Side-chain changes in a minibinder against molybdenum cofactor biosynthesis protein B

The binder covered a patch of molybdenum cofactor biosynthesis protein B from Devosiaceae where a helix, strands and their connecting loops met, and where phenylalanines lay among aspartates and histidines. All structures and binding outcomes described here were predicted by computer, and none was measured.

Target sequence: MFKSERDDKKPFVPLSFFVIAVSDTRTLETDTSGALLKEMIEADGHHVFDRTVVPDVVHQLRARVQGVAADTHIDVIITTGGTGFTGRDVTPEAIEPLFDKRMDGFSVLFHQLSAQNIGTSTIQSRATAGLIGKTFVFCLPGSKGAVRDAWTGILRHQFDYRTKPCNFVEIMPRLQEHLQRLEVEQ

Starting minibinder, 68 residues: SMTRKEELARQMREFFEEEGAVEALGSEDTEEGMKALFEVIKRFRERENLDYLSDDTMLEIAREARRQ

The two are predicted to dock like this:
Amino acid sequence: MFKSERDDKKPFVPLSFFVIAVSDTRTLETDTSGALLKEMIEADGHHVFDRTVVPDVVHQLRARVQGVAADTHIDVIITTGGTGFTGRDVTPEAIEPLFDKRMDGFSVLFHQLSAQNIGTSTIQSRATAGLIGKTFVFCLPGSKGAVRDAWTGILRHQFDYRTKPCNFVEIMPRLQEHLQRLEVEQ
Amino acid sequence: SMTRKEELARQMREFFEEEGAVEALGSEDTEEGMKALFEVIKRFRERENLDYLSDDTMLEIAREARRQ
């Protein structure tokens, strides 16, 4: 897997997560991938503020993500499902237009990890990530394997303040620092 | 420091008091009571722009509001 080193002199900083399963047919009870994701996030000491299921409908998913991203108490949104190539797979189309900054490096690393497990089948998913305001957003495939790969291989490290040489927690106070200057000048 | 859910619970209790509906906070044990509870919760969600939260989370907040 990828190397990850920790600075044990730093504290662990818990974050607030919001989990969204994109599915026309699942309920919270039958959404085993979202349940696994919640379990792994909480096992690492973070908080899942809410977990919900949204249909494979562009405007409903987009509105949900916009609403969550506007809540300053929520640090990270993770969606599962809707990243394939069928006509019902709309997650990237719903969410990517909302990104202030697209995190292409996540897609690259996710597929490198995924290919080790499923080979060329990895190209059948459109995993993506980005920043909306102060909120990190990650869109994962719907399988438990993909969710486990993403969390254990990448995300748990980057949302750990102790990770070296850098992690997303350390930059959170600076995500909109350019707006502070504009407010003062006006 | 007060958690986000605790703060929302305080706001929800105030809303239920304004609506004259505080008794609905204790009514989740029956189907009729649960329906009455969520009718008031719907108006609270609209006022506070909380439609993105799940019904389960709203119920958790209502249980905290009842304790206050």

The starting design reached this patch from two regions. In binder helix 1, R4 formed a salt bridge with target D71, hydrogen-bonded to target H73 and lay against both H73 and F49, while K5 rested on F49 and hydrogen-bonded to its backbone. In the binder loop before helix 4, Y52 sat among target F18, G67, V68 and D71 and hydrogen-bonded to D71, and L53 leaned on F49. Binder S54 and, in helix 4, T57 both hydrogen-bonded to target D50. At each step, a script made changes to the best design so far, called the reference, and the variant was compared with it. All changes refer to binder positions.

In step 1, the E28D/E64R variant was predicted to bind the target better than the starting design. E28D shortened an acidic side chain in a loop, and E64R reversed a charge in helix 4. Neither position was in steady contact with the target before or after, so the contacts did not explain the gain. Both changes were carried forward.

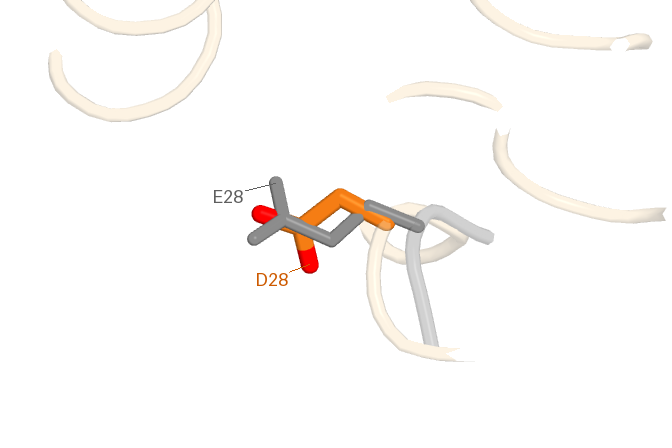
Binder change E28D, with the old side chain gray and the new one orange; target residues, blue in the close-ups, are too distant to be drawn here. Dashes in these pictures mark polar contacts in a single prediction; the description keeps to bonds found in a majority of the models.

When K5R/L53E was introduced into the reference in step 2, predicted binding declined sharply. Binder K5 and L53 had both rested against target F49, but the variant could not be placed reliably, leaving its contacts unknown. A carboxylate at position 53 would plausibly be costly beside a phenyl ring and near target D50, although its effect could not be separated from that of K5R. Neither change was kept.

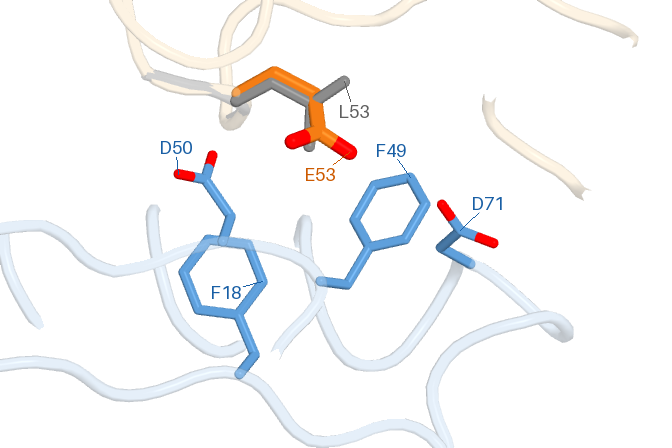
L53E laid onto the earlier design's pose, with target F18, F49, D50 and D71.

As for R4F/L53I in step 3, this binder was expected to hold the target more loosely than the reference. Binder F4 lay against target F49, D71 and H73, but could make neither the arginine's salt bridge to D71 nor its hydrogen bond to H73. Binder I53 stayed on F49, while Y52 picked up contact with target F18, as seen in the starting design, and T57 reached F49. The lost polar bonds may have outweighed the added packing, and the pair was dropped.

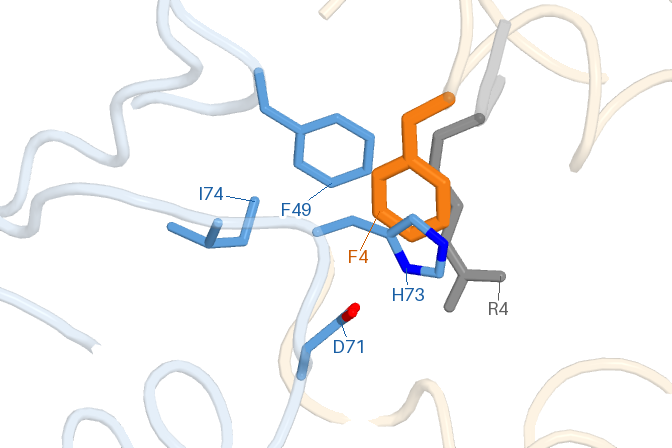
R4F beside target F49, D71, H73 and I74.

Following R4Q/L8E/S54R in step 4, the modelled complex showed severely impaired binding, and no dependable pose emerged. The changes removed the charge that had paired with target D71, put an acid where binder L8 in helix 1 had grazed target F49, and replaced the small serine bonded to target D50 with a long arginine. Any of these could have contributed, and all were discarded.

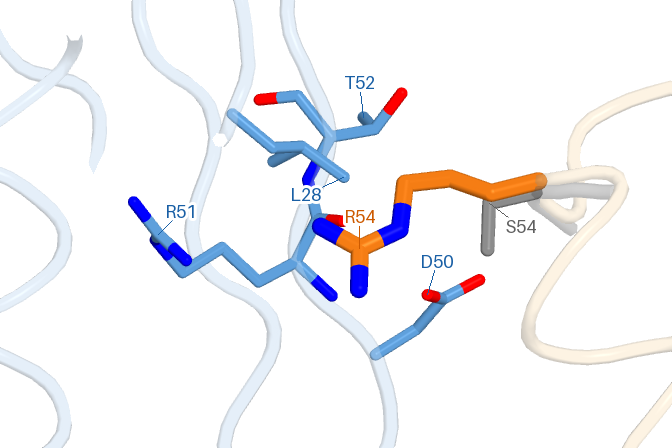
S54R laid onto the earlier design's pose, with target L28, D50, R51 and T52.

L53I alone, in step 5, was a predicted improvement and entered the reference. Like leucine, the isoleucine lay against target F49. Around it, binder L8 and T57 settled onto F49 and Y52 onto target F18, although R4 lost its hydrogen bond to target H73. The β-branched side chain may have shaped the loop so that its neighbours fitted more closely. This result also pointed to R4F as the harmful change in step 3.

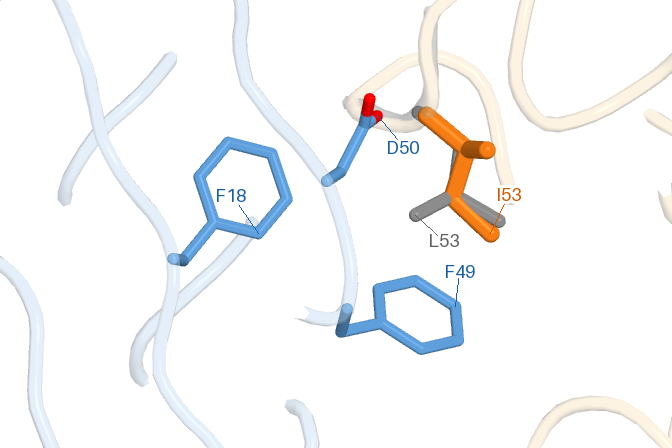
L53I beside target F18, F49 and D50.

In step 6, the K5Q/F15Y variant was predicted to bind worse than the reference. Binder Q5 still touched target F49 but lacked the lysine's hydrogen bond to its backbone. Position 15, further along helix 1, made no lasting target contact with either ring. Losing a polar anchor at position 5 was a plausible cause, and a new hydrogen bond from binder E7 to target H73 apparently did not compensate. The reference was retained.

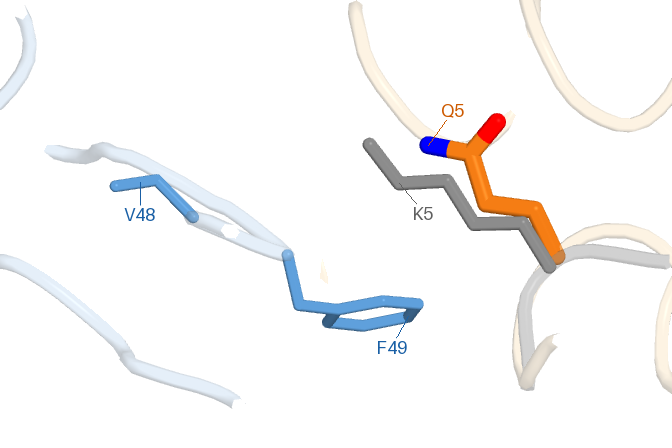
K5Q beside target V48 and F49.

When R4L/Y52E/T57V was introduced in step 7, computed binding fell steeply, and the binder's position on the target became uncertain. In the reference, binder R4 and Y52 had both bonded to target D71, and T57 to target D50. Leucine and valine side chains could not form such bonds, and glutamate would bring negative charge toward D71 in place of an aromatic ring. The share of each change was unknown, and none was kept.

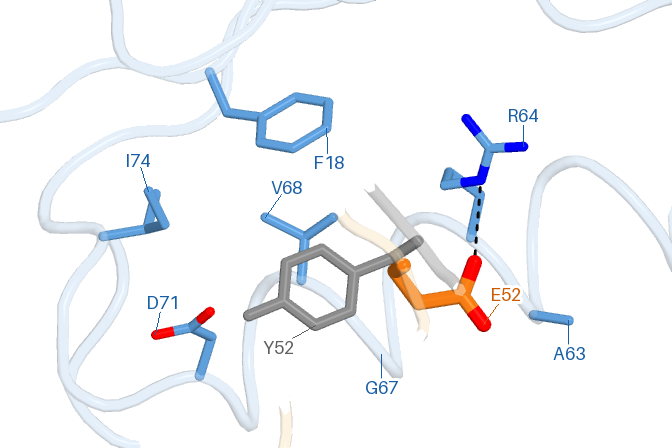
Y52E with target residues including F18, G67, V68 and D71.

Following S54A in step 8, the complex showed greatly impaired predicted binding. Binder A54 kept its backbone hydrogen bond to target D50, but the side-chain bond disappeared with the hydroxyl. Binder T57 also slipped off target F49, while E7 gained a hydrogen bond to target H73. So large a loss from so small a change suggested that the serine hydroxyl was central to holding D50, and perhaps to positioning the start of helix 4. Serine stayed.

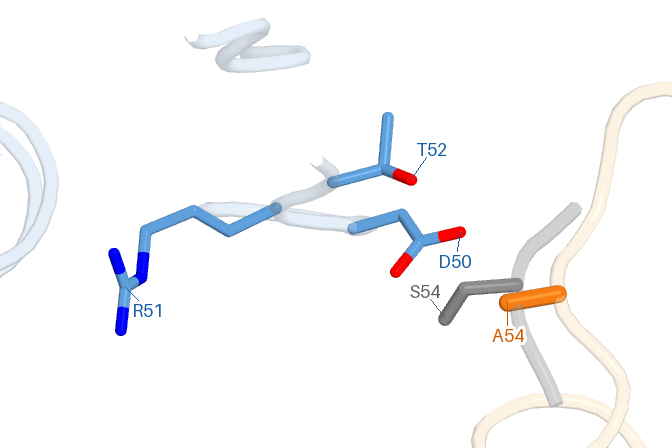
S54A beside target D50, R51 and T52.

K5F, in step 9, was a predicted impairment and was not adopted. The lysine had lain along target F49 and bonded to its backbone, whereas the phenylalanine only brushed that residue. Aromatic rings can stack favourably, but here the change seemed to give up both packing and a polar anchor for nothing in return.

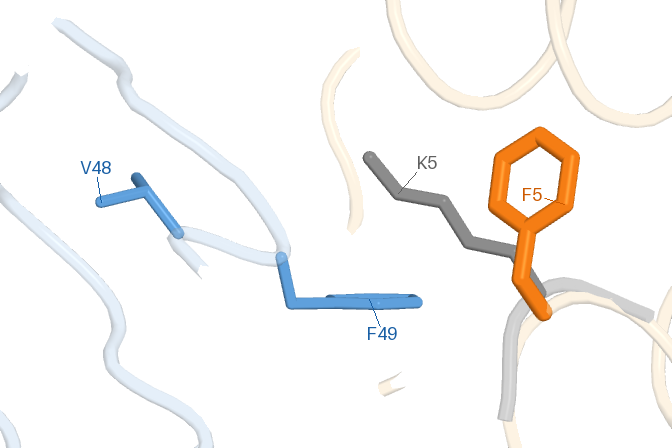
K5F beside target V48 and F49.

In step 10, the L8V/Y52N variant was predicted to bind far worse than the reference. Binder N52 reached only target G67, losing the tyrosine's contacts with F18, V68 and D71, while V8 touched target F49 and H73. The pose shifted: binder T3 met target H47, and R4 gave up its salt bridge with D71, contacting target S16 and bonding to the H73 backbone. Asparagine was probably too small to fill the tyrosine's site, though L8V may have contributed. Both changes were dropped.

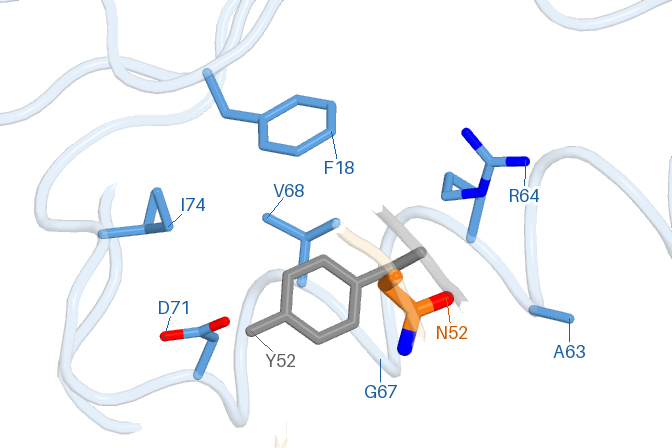
Y52N with target residues including F18, G67, V68 and D71.

When L8I/Y52R was introduced in step 11, modelled binding declined markedly. Binder I8 preserved the contact with target F49. Binder R52 lay along target G67, V68 and D71 and formed a salt bridge with D71, but it did not reach F18, and T57 lost its contact with F49. An added charge pair thus appeared to be a poor substitute for the ring, with the caveat that L8I came with it. The reference was unchanged.

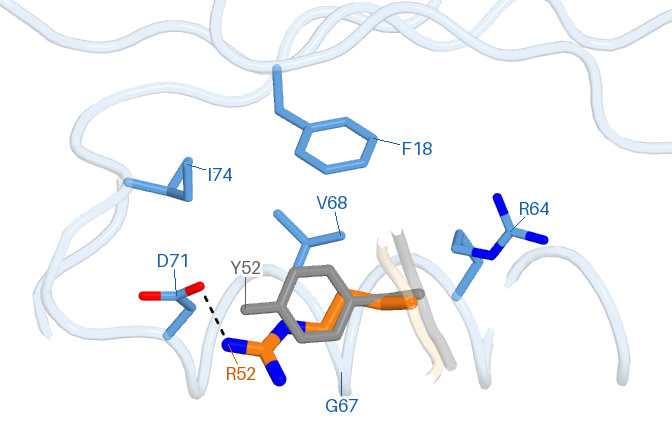
Y52R with target F18, R64, G67, V68, D71 and I74.

Following Y52H/T57E in step 12, the complex showed much weaker predicted binding. Binder H52 reproduced most of the tyrosine's contacts, including the hydrogen bond to target D71, but also missed F18. Binder E57 placed a negative charge next to target D50, where threonine had offered a hydrogen bond, and no longer touched F49. Either the repulsion or the smaller ring could have accounted for the loss, which occurred despite a restored bond from binder R4 to target H73. The pair was rejected.

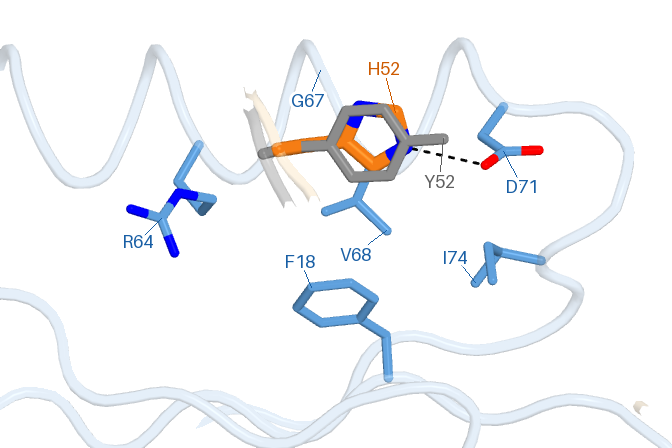
Y52H with target F18, R64, G67, V68, D71 and I74.

As for R4Q/K5F in step 13, this binder was expected to hold the target far more loosely than the reference. Binder Q4 remained against target F49 and H73 but had no bond to D71, and F5 again only skimmed F49. Because K5F alone had produced a milder loss, the broken link between position 4 and D71 probably added to the damage. Neither change was carried forward.

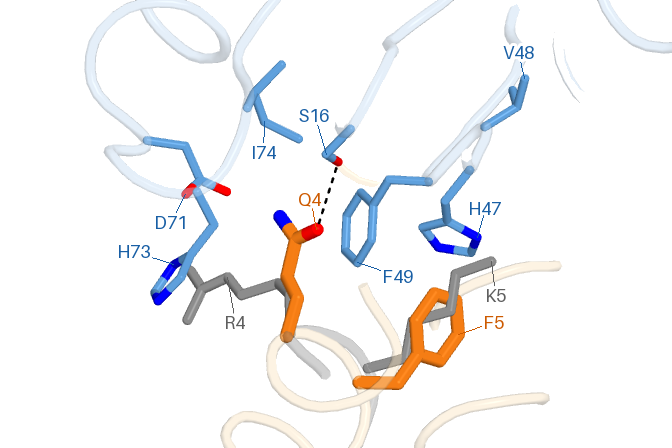
R4Q/K5F with target residues including H47, F49, D71 and H73.

Y52R/D56E, in step 14, was a large predicted impairment. Binder R52 again paired with target D71 and touched V68, but contacted neither F18 nor G67. In helix 4, the longer E56 rested on target L28, which the aspartate had scarcely reached. Arginine at position 52 had now fared badly alongside two different changes, strengthening the inference that this site preferred tyrosine. The variant was set aside.

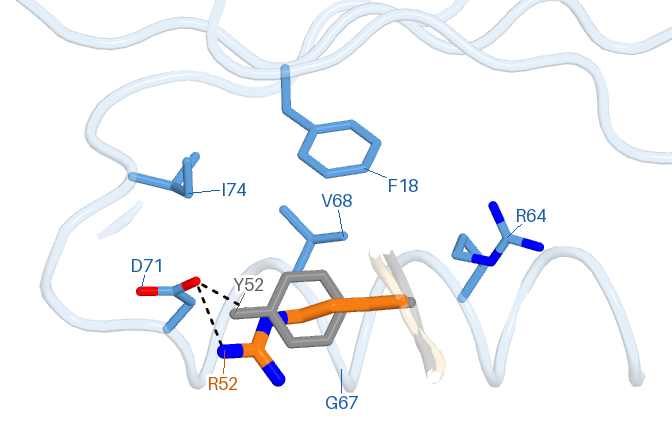
Y52R with target residues including F18, G67, V68 and D71.

In step 15, the R4H/K5E/Q11R variant was predicted to bind better, and it became the reference. Binder H4 kept the contacts with target F49 and H73, added I74, and replaced the salt bridge to D71 with a hydrogen bond. Binder E5 lost the bond to the F49 backbone but stayed against that residue, and it both touched and hydrogen-bonded to target H47. Position 11 in helix 1 had no steady target contact before or after. No single change could be credited, but the result suggested that positions 4 and 5 could do without positive charge if each kept a polar partner.

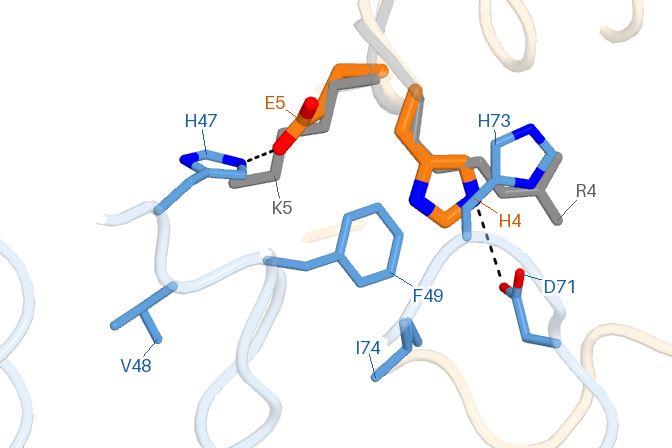
R4H/K5E with target H47, V48, F49, D71, H73 and I74.

When E7Q/I53L/S54N was introduced in step 16, predicted binding dropped sharply, and no reliable pose was obtained. Binder E7 in helix 1 had made no steady target contact in the reference. I53L undid the earlier favourable change beside target F49, and S54N put a bulkier amide in place of the hydroxyl bonded to target D50. Steps 5 and 8 made these two the likelier causes, though neither was isolated here. The changes were not kept.

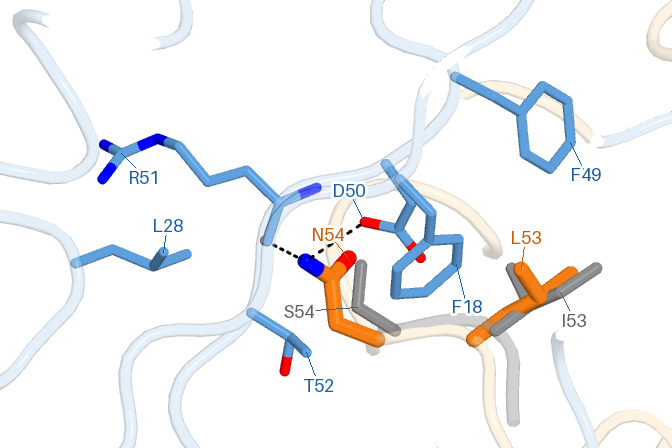
S54N and I53L with target residues including F18, F49, D50 and T52.

The best design overall was that of step 15. It carried R4H/K5E/Q11R/E28D/L53I/E64R, had a confidently modelled interface, and was predicted to bind far better than the starting design.

Final sequence: SMTHEEELARRMREFFEEEGAVEALGSDDTEEGMKALFEVIKRFRERENLDYISDDTMLEIARRARRQ

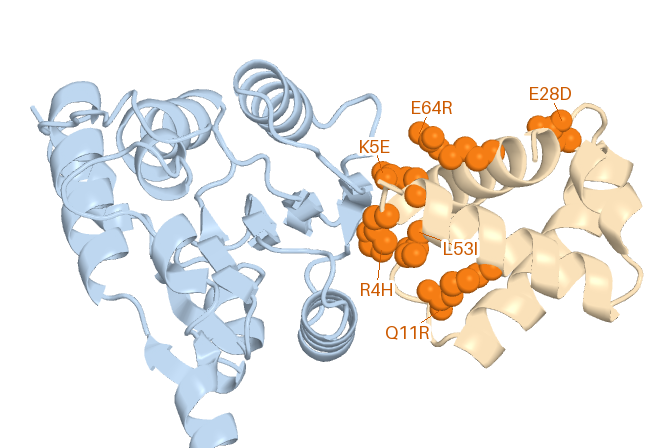
The whole final complex, with the target pale blue, the binder pale orange and the side chains that differ from the start as orange spheres.

The predictions favoured a binder that surrounded target F49 with close packing and supplied hydrogen-bond partners to target D50 and D71. In and just after the binder loop, this meant tyrosine at 52 to span target F18, G67, V68 and D71, isoleucine at 53 against F49, and small hydroxyl side chains at 54 and 57 facing D50, with the most direct evidence for I53 and S54. In helix 1, they favoured leucine at 8 against F49 and side chains at 4 and 5 that both packed and made a polar bond, as H4 did with target D71 and E5 with target H47. They argued against phenylalanine at 4 or 5 and against removing the hydroxyl at 54. On the weaker evidence of combined changes, they also argued against smaller or charged replacements for Y52, and against acidic side chains at 53 or 57, close to target D50.